# A nanobody against a TfoX N-terminal domain

A tryptophan, set in a helix rich in alanine and glycine, is the landmark of this site. The target is a TfoX N-terminal domain-containing protein from Hyphomicrobiales, possibly just one domain of it, and the binder is a 124-residue nanobody.

Target sequence: MDARQLEAFFAPVLPVRTHRMFGGIGIYDGDAMFALSIGDRVYLKTDDITRPLHAEAGGEPFRIRMRGVLRETSYWSFPDGALTDAGAFAGWIALAREASGRAAARKLRPRASPSPAHPR

Starting nanobody: QVQLVESGGGLVQAGGSLTLSCVASGRTSDVRAMGWFRQAPGKEREFVAAIGWSDGSTNYADSVKGRFTISRDDAKNTVYLQMNSLKPEETAVYYCAATPFTRGISREKYYIYWGQGTQVTVSS

Predicted starting complex, target first:
Amino acid sequence: MDARQLEAFFAPVLPVRTHRMFGGIGIYDGDAMFALSIGDRVYLKTDDITRPLHAEAGGEPFRIRMRGVLRETSYWSFPDGALTDAGAFAGWIALAREASGRAAARKLRPRASPSPAHPR
Amino acid sequence: QVQLVESGGGLVQAGGSLTLSCVASGRTSDVRAMGWFRQAPGKEREFVAAIGWSDGSTNYADSVKGRFTISRDDAKNTVYLQMNSLKPEETAVYYCAATPFTRGISREKYYIYWGQGTQVTVSS
């Protein structure tokens, strides 16, 4: 899928930004990548909370070969039937955006958030 | 998208009863289950009850089983939570939530549509 096809694919749920990568296309909500397109397939970001949900529903991990070893990534396919059910389609995308948001927050967690200097 | 509006919260004495309502609007054909969650001050949000749209199956947290009843009115896209024998520790903001999924309806992670919440205060 190309960038225009991916924008159309996600448009029922949200406007997305795409960025070409080695071997595929990254799909972003703002600065956070929540999906990955490889060939004609779209994979959704998962974490330890959402991965079991994908597995239970028949999703499969995208795997890459690194130094001769096949390694699972955190990106998992849409589960069975999700592409033909608008509610499920939107639901799995929302879970991917949550996993992506948690990953971004983990990198910022050790710092105290700056408070607003003064309320208005 | 789906909009959820809770009502029926308020102040009630311990041992009393209260009925919460939640009206769903928008793309309600995408909803497969609706439920109630609650968050007490300083605590994590917890599951209370849920009802499936197609099979009417119900699920309750152990702490409310036998005292709370969830029901629905399909014609009004409305879910009700009847709360009986209320305890002071059940003081919380109660949130209506909806999910497009048919499985895991007691799991918060499956709920993607949320109301703003309604306050329930149980005085001793």

The structures and every effect on binding described here come from a prediction model, with no laboratory measurement behind them. Numbering is sequential along each chain rather than by an antibody scheme.

The tryptophan is the target's Trp92, and its helix also carries Gly87, Gly91 and Leu95. Nearby are the target's nonpolar Ile49 and Leu53 and acidic Glu56 and Asp85. The nanobody engages this surface through CDR1 and CDR3. Each variant is built on the running best, initially the starting design, and compared with it.

## The loops over the helical face

The first variant is D30H, in CDR1, where the binder's Asp30 only grazes the target's Gly87. Predicted affinity falls. The model cannot place the histidine variant reliably, so there are no contacts to explain the loss.

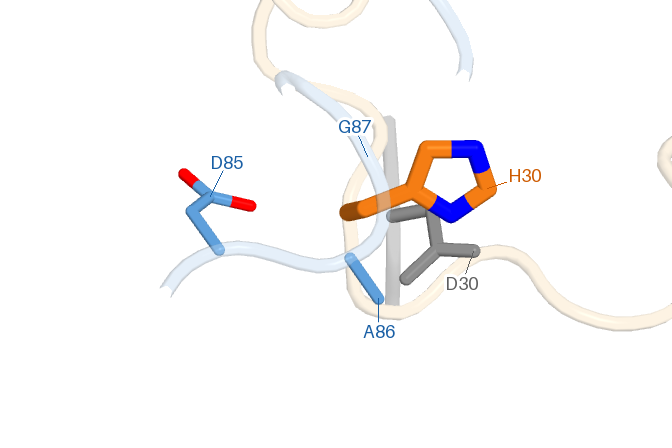
D30H near target Asp85, Ala86 and Gly87, overlaid on the earlier pose, with the old side chain gray, the new one orange and target residues blue. Only one of the repeated predictions is pictured each time, with dashes for its possible hydrogen bonds; the text follows the consensus of the predictions, so the two can differ.

P100G and F101L come together in CDR3. The binder's Pro100 rests against the target's Gly87, and Phe101 lies across Gly91, Trp92 and Leu95. This variant is predicted to bind worse, and its placement is uncertain. Glycine may loosen the loop and leucine may cover less of the helix, but the effects cannot be separated.

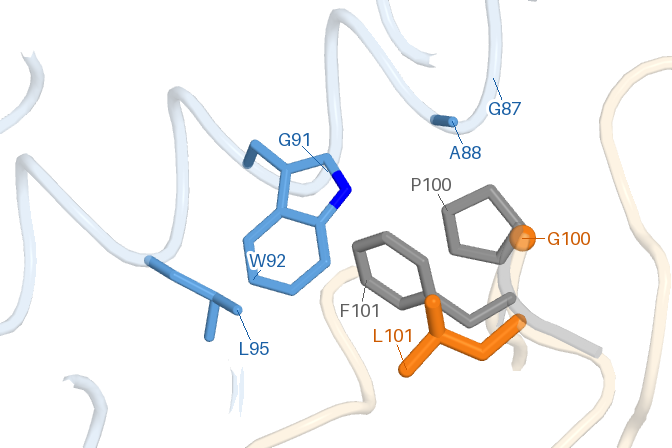
P100G and F101L overlaid on the earlier pose, with target Gly87, Gly91, Trp92 and Leu95.

Y110S replaces a CDR3 tyrosine that leans on the target's Leu53. By the model, the variant is less likely to bind, and no dependable pose emerges. Serine keeps a hydroxyl but probably lacks the size to cover the leucine.

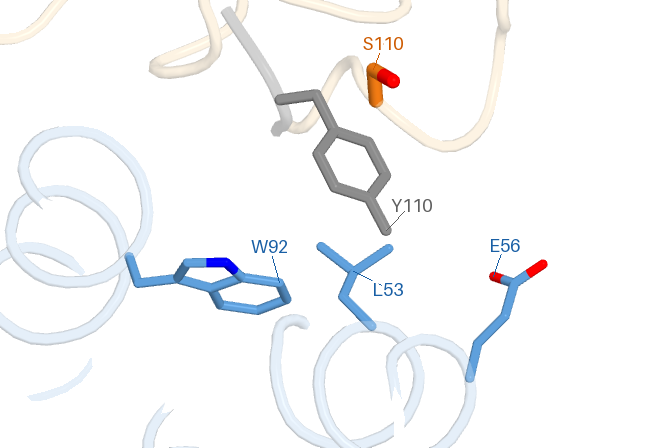
Y110S with target Leu53, Glu56 and Trp92.

P100L and F101R revisit the proline on the target's Gly87 and the phenylalanine beside Trp92. The result is expected to be a weaker binder, again without a trustworthy pose. A charge on this nonpolar patch could be costly, as could the loss of proline's rigidity.

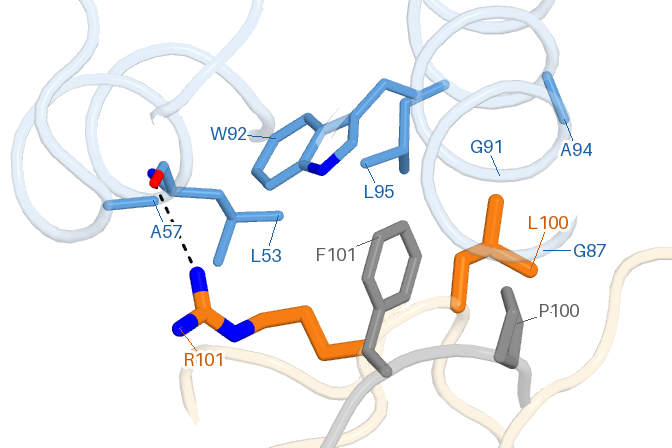
P100L and F101R with target Gly87, Gly91, Trp92 and Leu95.

D30N swaps the binder's aspartate, still just brushing the target's Gly87, for its neutral amide. It is inferior by the score. With no reliable placement, the cause is unclear, and the starting design remains the running best.

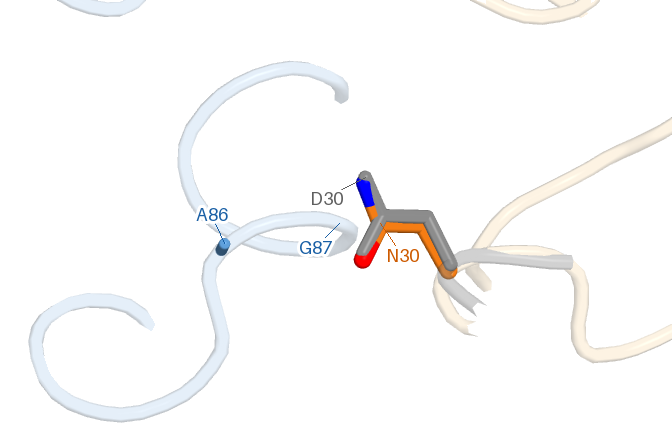
D30N overlaid on the earlier pose, beside target Ala86 and Gly87.

## The acidic rim and CDR1

R103K and K109E alter two CDR3 charges. The binder's Arg103 hydrogen-bonds to the backbone of the target's Glu56, while Lys109 lies against Ile49. Predicted affinity rises, and both changes enter the running best.

The pose shifts: Lys103 only skims Glu56, Glu109 settles against Leu53, and the binder's Tyr110 gains a hydrogen bond to Glu56. The benefit may come from this reseating of the loop, though this variant cannot assign it to either change.

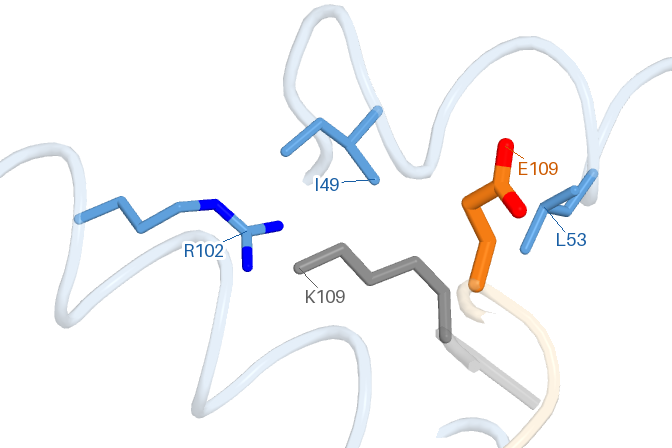
K109E with target Ile49, Leu53 and Arg102.

R32K changes the CDR1 arginine that forms a salt bridge with the target's Asp85. The variant is predicted to bind better and becomes the running best. Lysine keeps the same bridge, so the contacts do not explain the gain. Its smaller charged tip may simply fit more easily.

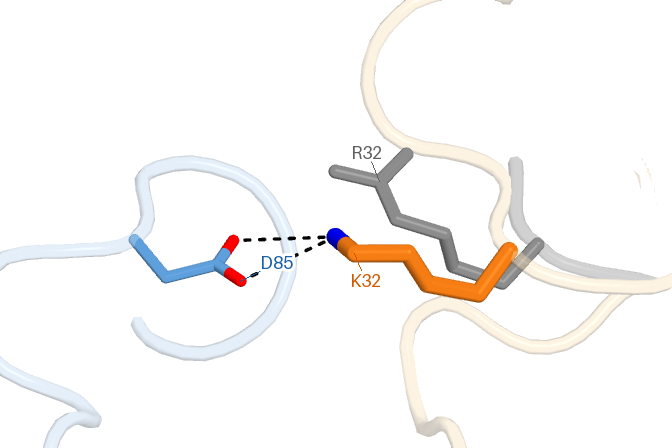
R32K with target Asp85.

D30N is now paired with I105P. In the running best, the binder's Asp30 sits against the target's Gly87, while Ile105 in CDR3 has no lasting contact with the target. Predicted affinity is essentially unchanged, and neither change is kept. Asn30 touches Gly87 as aspartate does, and Pro105 makes no steady contact either. Both may be neutral here, or their effects may cancel.

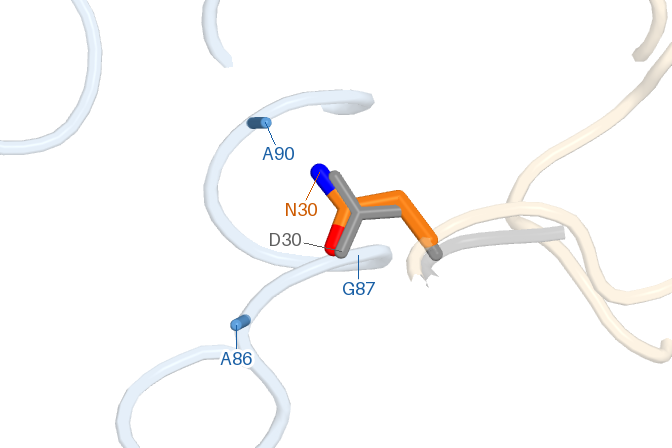
D30N with target Ala86, Gly87 and Ala90.

D30H returns, this time with the binder's Asp30 resting on the target's Gly87. The variant is expected to be a stronger binder, and His30 joins the running best. The histidine reaches Ala86 as well as Gly87, plausibly because a flat ring can lie close to such small residues.

The same change lowers predicted affinity in the starting design. Its value therefore depends on the rest of the binder, perhaps because the shifted pose brings position 30 nearer the helix.

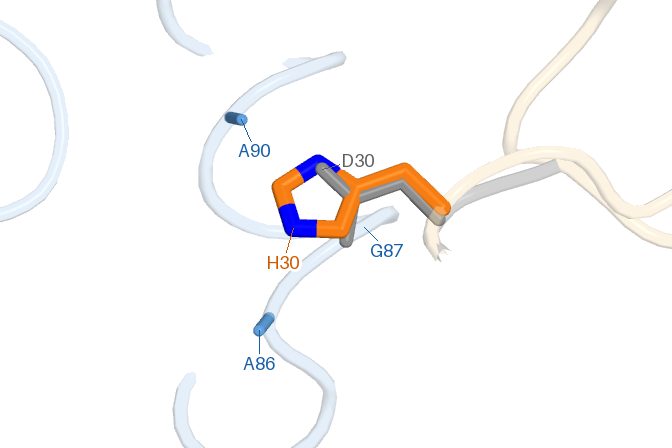
D30H with target Ala86, Gly87 and Ala90.

## CDR3 from Gly87 to Glu56

P100Q alone replaces the binder's proline on the target's Gly87. Predicted affinity falls sharply, and the model no longer settles on a pose. This isolates position 100: proline probably braces the loop and fits close to the glycine, which a longer, flexible, polar side chain would do poorly.

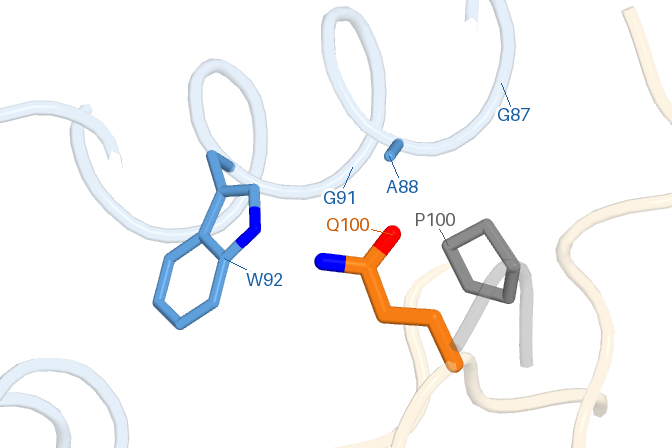
P100Q with target Gly87, Ala88, Gly91 and Trp92.

F101K and Y110H change two aromatic residues of the binder. Phe101 now covers the target's Ala88 along with Gly91, Trp92 and Leu95, and Tyr110 lies on Leu53 while hydrogen-bonding to Glu56. The variant is much less likely to bind, by the model, and has no reliable placement. Lysine brings charge to a nonpolar patch, and histidine may be too short to do both of tyrosine's jobs. Either or both could be responsible.

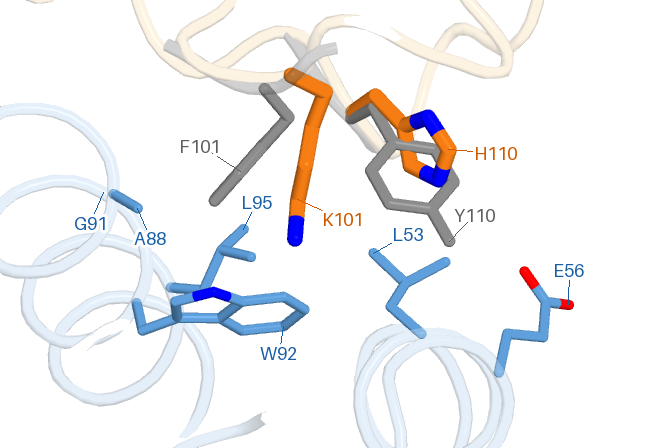
F101K and Y110H overlaid on the earlier pose, with target Leu53, Glu56, Trp92 and Leu95.

P100R and Y110W enlarge the binder's proline at the target's Gly87 and its tyrosine at Leu53 and Glu56. The pair is predicted to bind far worse.

The nanobody takes a different pose, with Arg100 lying against the target's Phe9 and hydrogen-bonding to its backbone, and Trp110 touching Pro12, Ala86 and Ala90. The added bulk may not fit the earlier arrangement. New contacts in another pose need not make up for those lost.

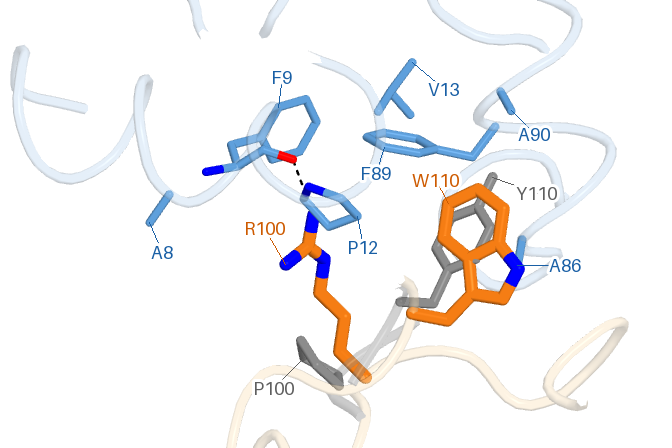
P100R and Y110W, with the old binder overlaid on the new pose, near target Phe9, Pro12, Ala86 and Ala90.

K103R restores the original arginine where the binder's Lys103 lightly touches the target's Glu56. This variant is far inferior by the score. Yet Arg103 hydrogen-bonds to the Glu56 backbone and also meets Ala57, so the contacts do not account for the drop. The reversal shows that the model prefers lysine in this background, and suggests that R103K contributes to the earlier paired gain.

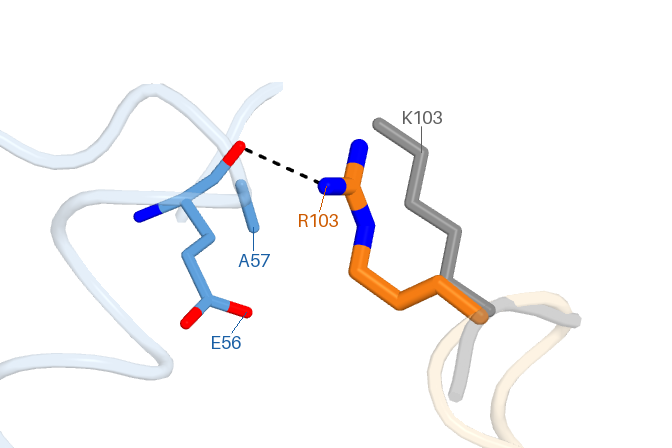
K103R with target Glu56 and Ala57.

R107S removes the binder's arginine that forms a salt bridge with the target's Glu56. The variant is expected to be a much weaker binder, and its pose is uncertain. Serine has neither the charge nor the reach for that bridge, which probably anchors this side of CDR3.

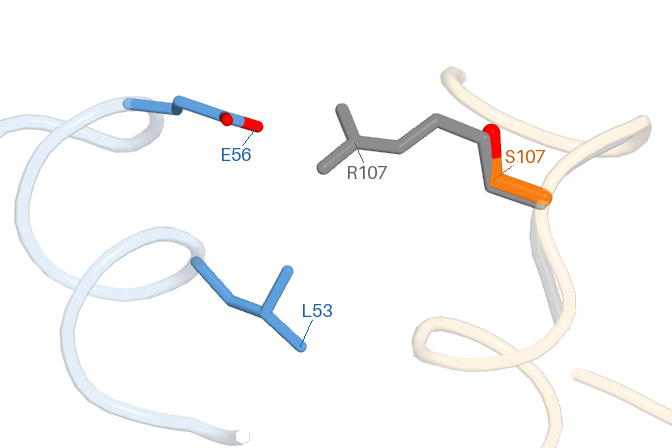
R107S overlaid on the earlier pose, with target Leu53 and Glu56.

## The contact at Leu95

I112F puts a ring in place of the CDR3 isoleucine that touches the target's Leu95. The variant is predicted to bind worse and is not kept. In a different pose, Phe112 covers Ala88, Gly91, Trp92 and Leu95, the patch that the binder's Phe101 occupies in the running best. The two rings may compete for one surface.

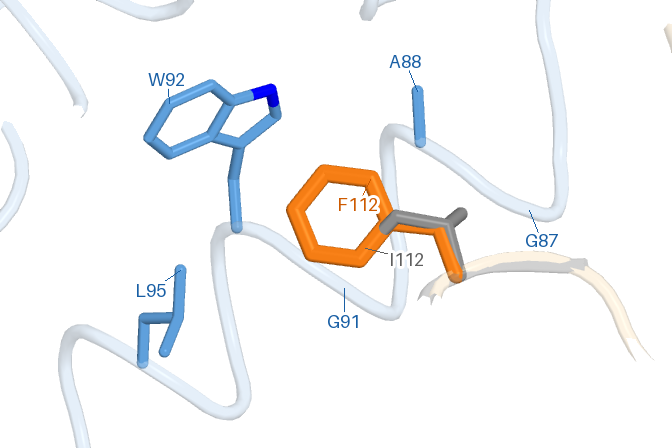
I112F, with the old binder overlaid on the new pose, near target Ala88, Gly91, Trp92 and Leu95.

I112V shortens that same isoleucine on the target's Leu95 by one carbon. Predicted affinity rises, and the change is kept. Val112 still meets Leu95. Together with the phenylalanine result, this suggests a tight space suited to a small nonpolar side chain.

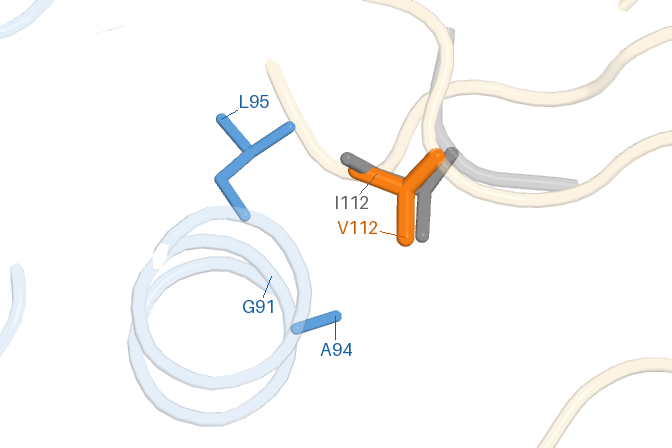
I112V with target Gly91, Ala94 and Leu95.

## What the target wants

The best design overall carries D30H, R32K, R103K, K109E and I112V. It is predicted to bind far better than the start, and its interface is modelled with confidence.

Final nanobody: QVQLVESGGGLVQAGGSLTLSCVASGRTSHVKAMGWFRQAPGKEREFVAAIGWSDGSTNYADSVKGRFTISRDDAKNTVYLQMNSLKPEETAVYYCAATPFTKGISREEYYVYWGQGTQVTVSS

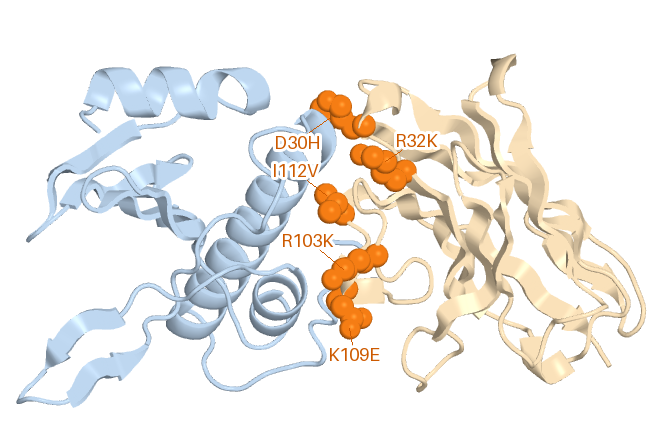
The final complex, with the target pale blue, the binder pale orange and the side chains that differ from the start as orange spheres.

On the Trp92 helix, the predictions favor close, largely nonpolar packing: the binder's Pro100 on Gly87, Phe101 across Ala88, Gly91, Trp92 and Leu95, and a small Val112 beside Leu95. Phe101 is never changed alone, so its importance is inferred. His30 suits the target's Ala86 and Gly87, but is favored only with the changes at 32, 103 and 109 already present.

At the rim, the predictions favor positive charges facing the target's acids, with Lys32 at Asp85 and Arg107 at Glu56. Tyr110 both covers Leu53 and hydrogen-bonds to Glu56. Lysine is preferred to arginine at 103, and in the final model it hydrogen-bonds to the Glu56 backbone. Glu109 rests on Leu53, though its own contribution is untested. The binder's Gln1 and Arg27, also untested, hydrogen-bond to the backbone of the target's Val13 and Pro12, respectively.

The predictions argue against replacing Pro100, Phe101 or Tyr110, removing the charge at 107, or adding bulk at 112. They favor preserving the fit of CDR3 over adding contacts for their own sake.